The target was the bacterial ribosomal processing cysteine protease Prp.

Target sequence: MIKVHLIKKDDQYISLEVVGHANYAEHGQDLVCAAVSAIVIGGFNAFNDSDIKSIELKEGYAFVEVDLNKGQEVLKVLEIQLKTLEESYPKYIKIK

Starting nanobody, numbered sequentially along the chain: EVQLVESGGGLVQAGGSLRLSCVASGIAVGGRFLAWYRQPPGNERDWVATIAKGHGSYADSVKGRFTVSRDNAKNTLYLQMNSLEPEDTATYYCWDAQLNIWGQGTLVTVSS

Predicted complex (target, then binder):
């Protein structure tokens, strides 16, 4: 199962963490893993580099934290896309 | 078609330094999420460092000793390794996150 942790404070996006999304390692989950990888890599590419406080990307793990009031539209799109995927594939992805 | 080729490995004494290179073909390294992994003999592949969006991130075991960087003109990812320890002995691989492809690796041996 892919787990997504999205942190907000005072209606501002702070960080996004995605665990278990890497490399199509799990059989029977290949489509969801591919979709999550495209959303995350594409979304992380959409940030202005200067808006990023911290970023980590490795096999099975993705994390981004933004500076205060920065990167908000990118994180909003990421949330919407991941929630859309969760609604279609609730057995394979969970957003907390 | 897309290839990552590591080089720069070798034998080095503890406390020494070494710079690894990963030359890319078929992709441009600029703007990509690229990483270094290592596989100690008889062990699993461990994450070492990632470069993404102008930021470097590092495993706790290498923080302060290793630096990841890239040279877009040479289409090359680098890993500068300082203050090497015997525990750093491993085959080092570069990885492209978008395509999920690996190089063939370069062996680093750190002797005491």
């Amino acid at each position: 199962m892919i787990k997504v942790h999205l942190i907000k404070k005072d209606d501002q996006y702070i960080s996004l963490e995605v665990v278990g999304h890497a490399n199509y390692a799990e059989h029977g989950q290949d489509l969801v893993c591919a979709a999550v990888s495209a959303i995350v890599i594409g979304g992380f590419n959409a940030f202005n580099d200067s808006d990023i406080k911290s970023i980590e990307l490795k096999e099975g793990y993705a994390f981004v934290e933004v500076d205060l009031n920065k990167g908000q539209e990118v994180l909003k799109v990421l949330e919407i896309q991941l929630k859309t995927l969760e609604e279609s594939y609730p057995k394979y992805i969970k957003i907390k | 078609e897309v290839q990552l080729v590591e080089s720069g490995g070798g034998l080095v004494q503890a406390g020494g330094s070494l710079r690894l290179s990963c030359v890319a073909s078929g992709i441009a390294v600029g703007g990509r999420f690229l990483a270094w992994y290592r596989q100690p003999p008889g062990n699993e592949r461990d994450w070492v460092a990632t470069i993404a969006k102008g930021h470097g991130s590092y495993a706790d075991s290498v923080k302060g000793r290793f630096t990841v960087s890239r040279d877009n003109a040479k289409n090359t990812l680098y890993l500068q390794m300082n203050s090497l320890e015997p525990e750093d002995t491993a085959t080092y691989y570069c990885w492209d996150a978008q395509l999920n492809i690996w190089g063939q690796g370069t062996l680093v041996t750190v002797s005491s």

All structures were computed, and whether an edit strengthened, weakened or preserved binding was judged by prediction rather than measurement.

## Round 1

Together, F33M, S57N, A97Q and Q98L were predicted to impair binding. In the binder's CDR1 loop, F33 had rested against target helix residues I41, F44 and N45 and strand residue L57. Methionine reached target K58 but left F44 and N45, suggesting that a flexible chain covered this patch less well than a ring. In CDR3, L98 shifted from target I41 to A38. Binder N57 and Q97 added hydrogen bonds to the target's I55 backbone and H21, respectively, but the starting design remained the best so far.

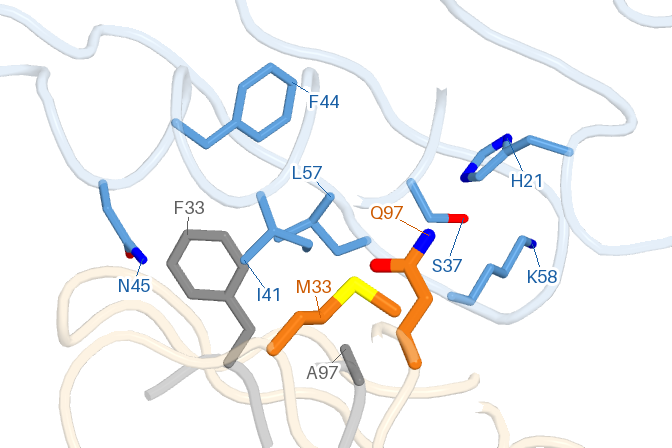
F33M and A97Q near target H21, I41, F44, N45 and L57, with old side chains gray, new ones orange and target residues blue. In every panel, a dashed line is a polar contact in that particular model; the text goes by what most predictions agree on, which may be fewer bonds.

## Round 2

As a result of G31N, K53W, S57N and Q98Y, predicted affinity rose. In CDR2, binder K53 had formed a salt bridge with target D49 and hydrogen bonds to the backbone of N45 and F47. Tryptophan gave these up and lay against F47, D49, I52 and I55, a largely nonpolar surface. Binder Y98 extended its reach from target I41 to A38 and G42, whose small size leaves room for a ring. Binder N31 gained a backbone hydrogen bond with target N45, and N57 bonded to the target's I55 backbone. Credit could not be divided, and all four edits were carried forward.

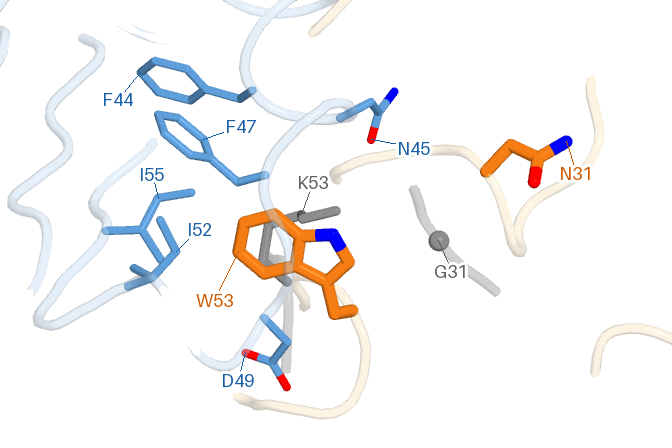
K53W and G31N beside target N45, F47, D49, I52 and I55.

## Round 3

Carrying W53K and Y98E, the binder was predicted to be weaker than the best design so far. Lysine recovered its salt bridge to target D49 and its hydrogen bonds to the target backbone, although binder H55 lost its hold on D49. Glutamate at 98 kept only target I41, leaving A38 and G42. A carboxylate is costly to strip of water, and it plausibly suited this nonpolar helix face poorly.

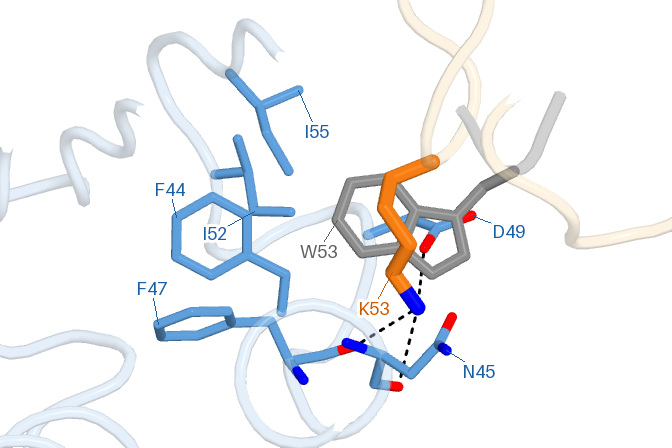
W53K beside target N45, F47, D49, I52 and I55.

## Round 4

For W53K with N57T, the predicted verdict on binding was neutral, and neither was kept. Binder K53 again paired with target D49 and bonded to the backbone of N45 and F47, while T57 lost the hydrogen bond to target I55. Lysine's polar bonds and tryptophan's broad surface therefore seemed comparably useful here. Since Y98 was retained this time, Y98E became the likelier cause of the loss in round 3.

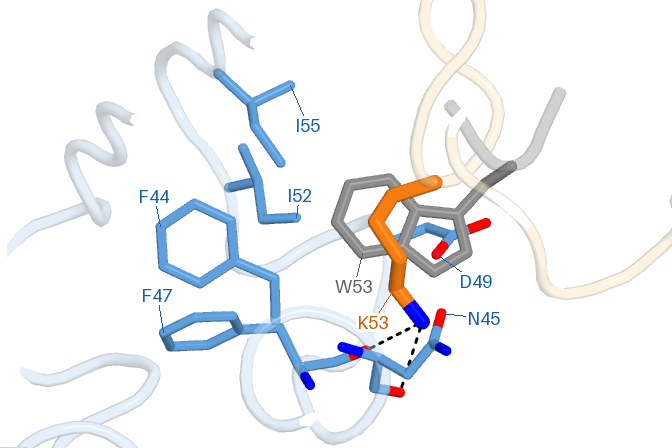
W53K with target F44, N45, F47, D49 and I52.

## Round 5

The main point about A97E with Y98M was that the pair greatly weakened the predicted interaction. The complex could not be modelled reliably, so the new contacts were unknown. Binder A97 had only grazed target I41, while Y98 had covered A38, I41 and G42. Removing the ring and placing a charge next to this nonpolar patch could both have contributed.

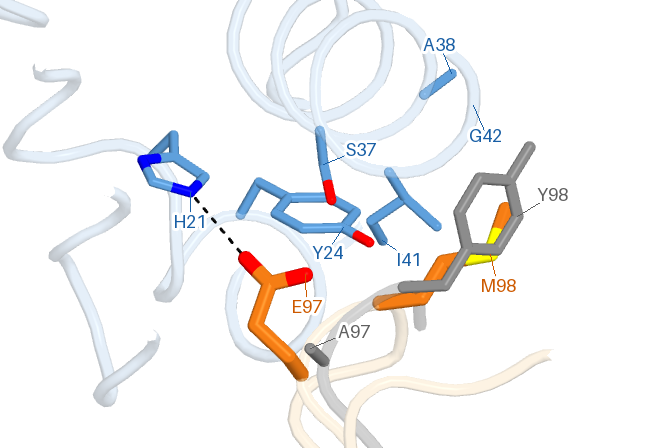
Y98M and A97E near target S37, A38, I41 and G42.

## Round 6

The combination of F33Y, W53L, G54Y and A97N severely impaired modelled binding, and no dependable arrangement of the complex emerged. Binder F33 had contacted target F44, N45 and L57, and W53 had covered F47, D49, I52 and I55. The edits added a hydroxyl to the first ring, replaced the second with a smaller side chain, and enlarged two small residues close to the target. No single cause could be identified.

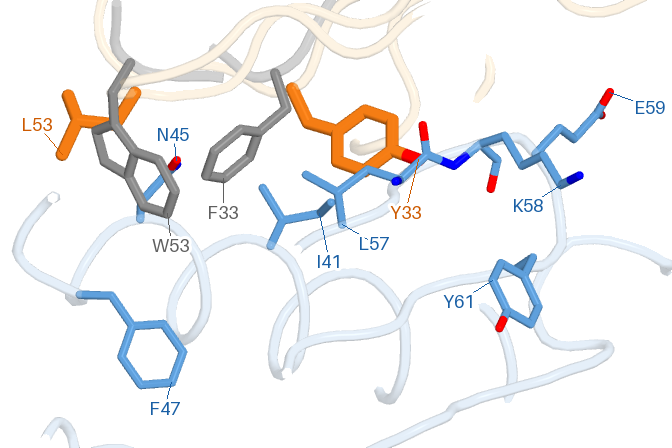
F33Y and W53L near target I41, N45, F47 and L57.

## Round 7

With H55R and N57S, predicted affinity was gained. In CDR2, binder H55 had hydrogen-bonded to target D49. Arginine formed a salt bridge with that residue, bonded to the backbone of D49 and I52, and lay against I52. Its long, positively charged side chain offers several hydrogen-bond donors, a good match for a carboxylate with backbone carbonyls nearby. The restored S57 lost the bond to target I55 and made no lasting contact, so arginine was the likelier contributor. Both edits were carried forward.

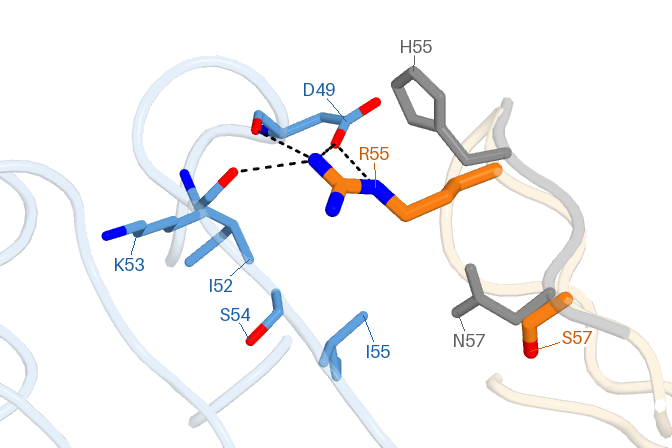
H55R and N57S near target D49, I52 and I55.

## Round 8

Bearing A52P, G54V, R55I and A97V, the nanobody was predicted to bind far more weakly than the best design so far. Its placement on the target was uncertain. Isoleucine could not reproduce binder R55's salt bridge to target D49 or its hydrogen bonds. Proline replaced an alanine that had sat against target I55 and, together with valine in place of glycine, may have distorted CDR2.

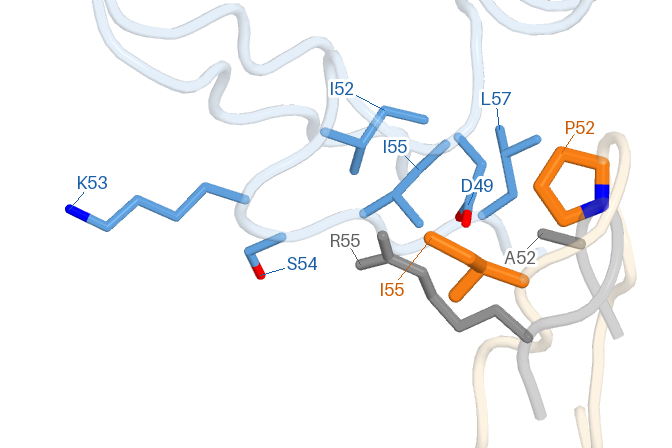
R55I and A52P near target D49, I52, I55 and L57.

## Round 9

Looking at F33S and Y98K, the computed verdict was strongly unfavorable, with no trustworthy model of the complex. Binder F33 had spanned target I41, F44, N45 and L57, while Y98 had covered A38, I41 and G42 and made a backbone hydrogen bond with S37. Both rings around target I41 were thus replaced by polar groups, which presumably left that surface poorly covered.

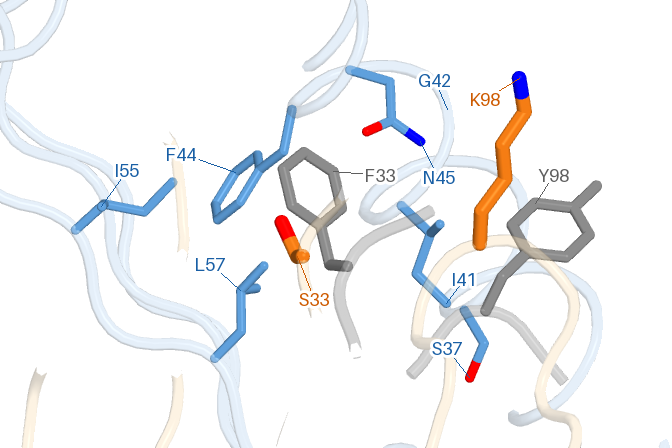
F33S and Y98K near target S37, I41, G42, F44 and L57.

## Round 10

The notable thing about F33L with W53E was a sharply weakened predicted interaction. The new contacts could not be established. Leucine kept binder position 33 nonpolar but offered less surface to target I41, F44 and L57. Glutamate introduced a negative charge where binder W53 had touched target D49, so repulsion was plausible, particularly as lysine had been tolerated there.

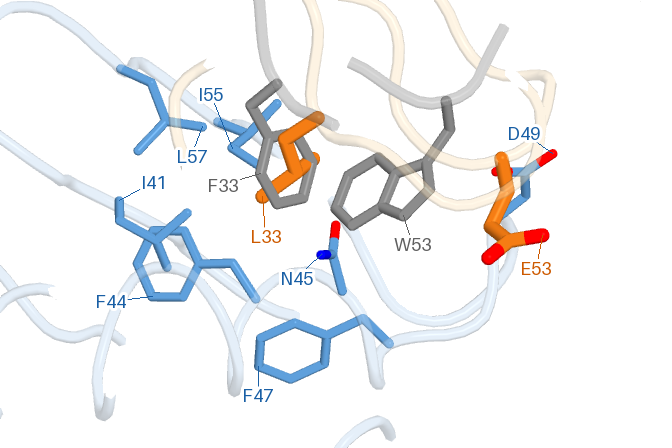
F33L and W53E near target I41, F44, F47, D49 and L57.

## Round 11

A97L and Y98V together were predicted to reduce binding by a large margin. Binder V98 retained target I41 but lost A38, G42 and the backbone hydrogen bond with S37, while L97 only brushed I41 and L57. Elsewhere, binder N31 lost its bond with target N45, and W102 left target E59. Both new side chains were nonpolar, which suggested that reach and shape mattered on this helix face as well as hydrophobicity.

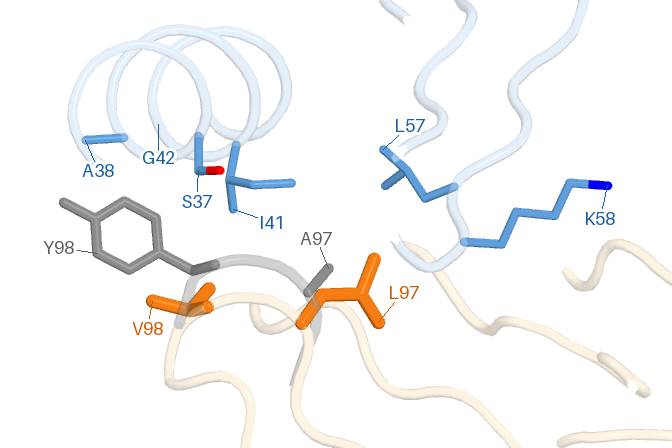
Y98V and A97L near target S37, A38, I41, G42 and L57.

## Round 12

As a result of W53K and R55H, predicted affinity fell. Binder K53 regained its salt bridge to target D49 and its bonds to the backbone of N45 and F47. Binder H55 merely rested against target I55, without arginine's salt bridge or its bonds to the backbone of D49 and I52. Because W53K had appeared harmless in round 4, the loss of arginine was the more likely explanation.

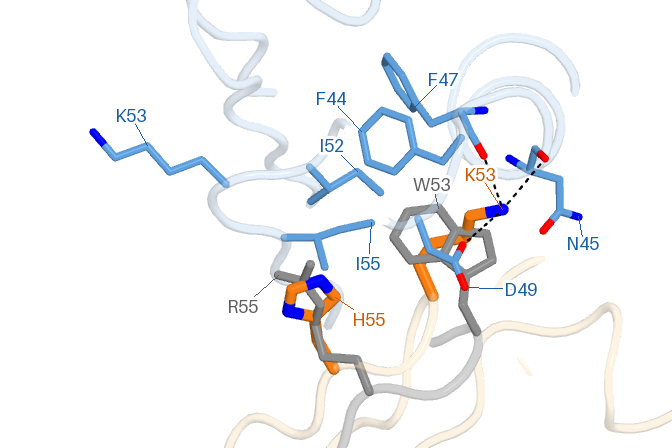
W53K and R55H beside target N45, F47, D49, I52 and I55.

## Round 13

Carrying W53I, R55L, A97D and Y98H, the design was expected to be a much weaker binder than the best design so far. No credible bound structure was obtained. The CDR2 edits removed the large ring beside target F47 and the positive charge paired with D49. The CDR3 edits brought an acid and a smaller, more polar ring toward target I41. Both regions may have suffered.

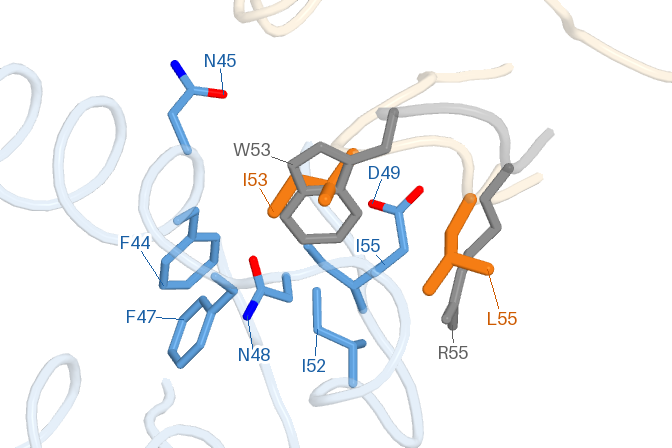
W53I and R55L near target F47, D49, I52 and I55.

## Round 14

For F33Y, A52R, G54D and A97G, the predicted verdict was markedly unfavorable, and the binder's position was left unresolved. Arginine may have been too large for the space binder A52 occupied against target I55, and aspartate at 54 may have repelled target D49. F33Y had also appeared in round 6, but with other edits on both occasions, so its own effect remained unknown.

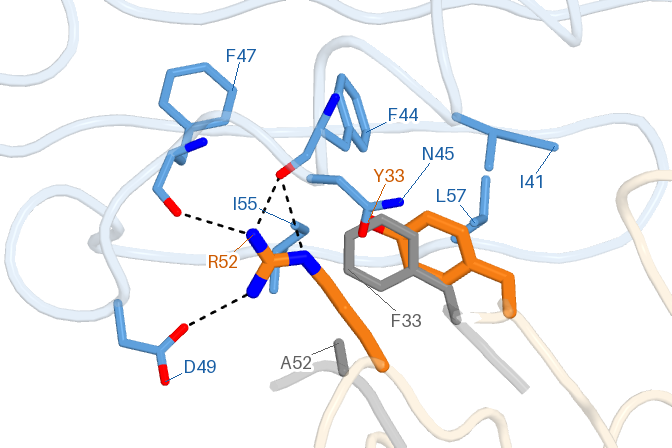
F33Y and A52R near target I41, F44, N45, I55 and L57.

## Round 15

The thing to know about F33E with Y98L was that it weakened the modelled interaction. Binder E33 lost target F44 but kept I41 and L57 and hydrogen-bonded to N45. Binder L98 only skimmed the target helix, and W53 moved from target F47 toward I41 and F44. These adjustments may have softened the loss, although the contacts did not clearly explain why this pair fared better than the one in round 9.

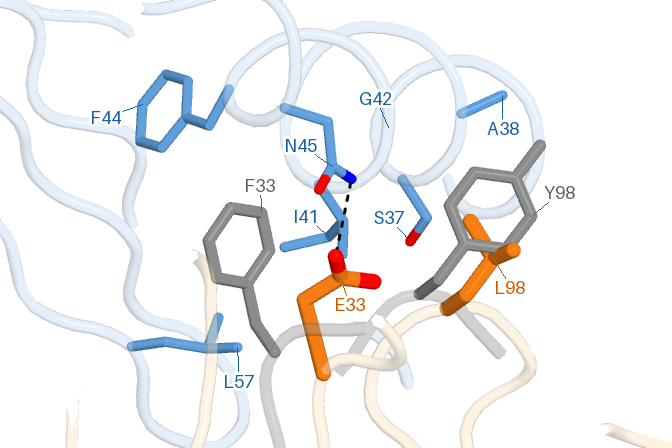
F33E and Y98L near target A38, I41, F44, N45 and L57.

## Round 16

F33H and Y98I were predicted to damage binding heavily, and the complex was too uncertain to assign contacts. Histidine kept a ring at binder position 33, but a smaller and more polar one for target I41, F44 and L57. Isoleucine, like valine before it, may have lacked tyrosine's reach across target A38 and G42.

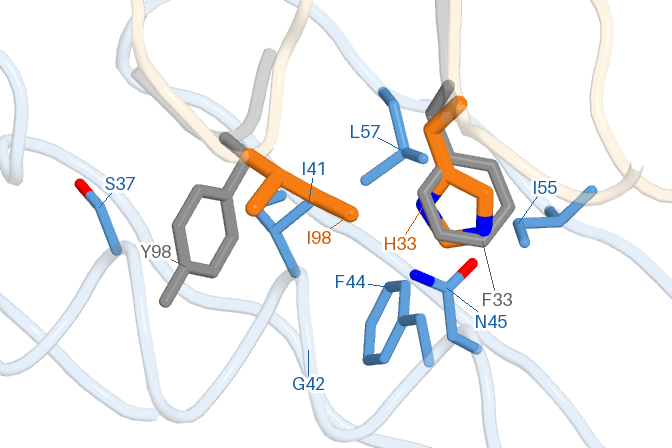
F33H and Y98I near target S37, I41, G42, F44 and L57.

## Round 17

With G54S and G56I, the binder gained predicted affinity. In CDR2, G54 had made only slight contact with target D49, whereas serine hydrogen-bonded to it. A small hydroxyl could plausibly join binder R55 at this acidic residue without crowding the loop. Binder position 56 had no persistent target contact before or after, so the contacts did not explain any contribution from isoleucine. Both edits were carried forward.

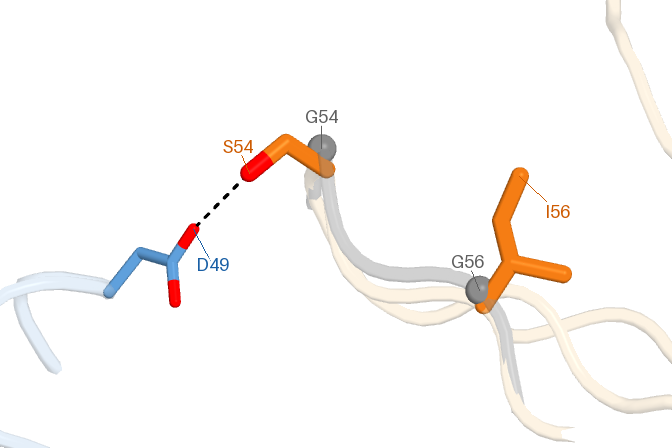
G54S and G56I near target D49.

## Round 18

Carrying G30K, W53K, R55H and Y98Q, the binder was predicted to be weaker than the best design so far. Binder K30 stayed clear of the target. Binder K53 bonded to the backbone of target N45 and F47, and H55 to that of D49, but neither formed a salt bridge. Binder Q98 retained only target I41. In line with earlier rounds, the losses of R55 and Y98 were the likeliest causes.

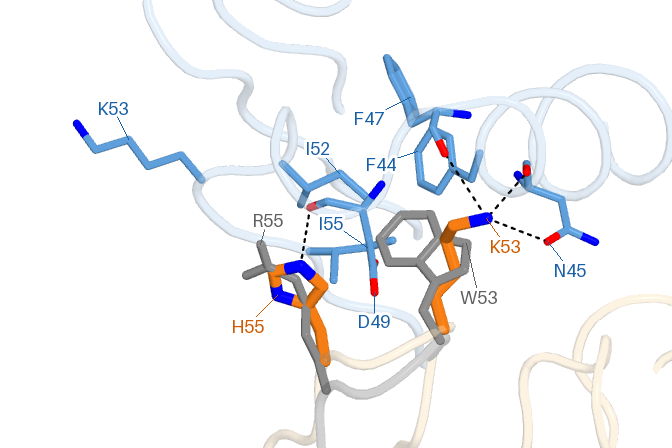
W53K and R55H near target N45, F47, D49, I52 and I55.

## What the target favored

The best design overall came from round 17 and was predicted to bind far better than the start, with a confidently modelled interface. It differed by G31N, K53W, G54S, H55R, G56I and Q98Y.

Final sequence: EVQLVESGGGLVQAGGSLRLSCVASGIAVGNRFLAWYRQPPGNERDWVATIAWSRISYADSVKGRFTVSRDNAKNTLYLQMNSLEPEDTATYYCWDAYLNIWGQGTLVTVSS

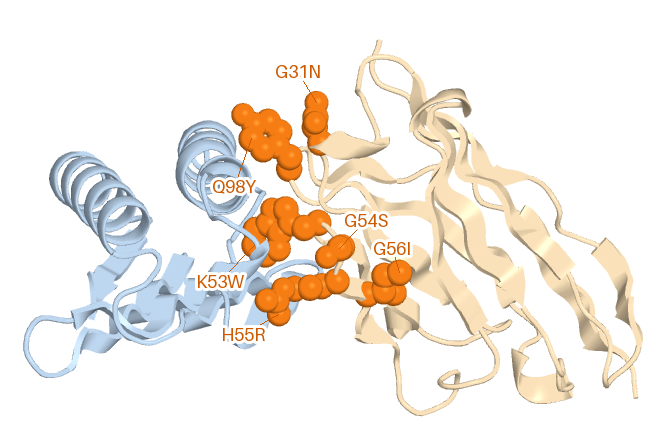
The whole final complex, with the target pale blue, the binder pale orange and side chains that differ from the start as orange spheres.

The predictions favored aromatic cover for the target helix around I41. Binder F33 bridged that helix and target L57, while Y98 lay across S37, A38, I41 and G42. Every design that replaced F33 or Y98 fared worse, although neither residue was edited alone.

Around target D49, the predictions favored positive charge and hydrogen-bond donors, supplied by binder R55 and S54. Binder position 53 suited tryptophan against target F47, I52 and I55, though lysine appeared a workable alternative. Binder N31 added a backbone hydrogen bond with target N45. Along the target's strand and adjoining loop, the unedited binder residues Y37, W47, T50, W95 and W102 held L57, K58 and E59.

The predictions argued against acids near target D49, smaller or charged replacements for the rings around target I41, and bulky or rigid residues at binder position 52. They also favored leaving alanine at binder position 97. These cautions all came from combined edits, so they applied more firmly to each region than to any single substitution.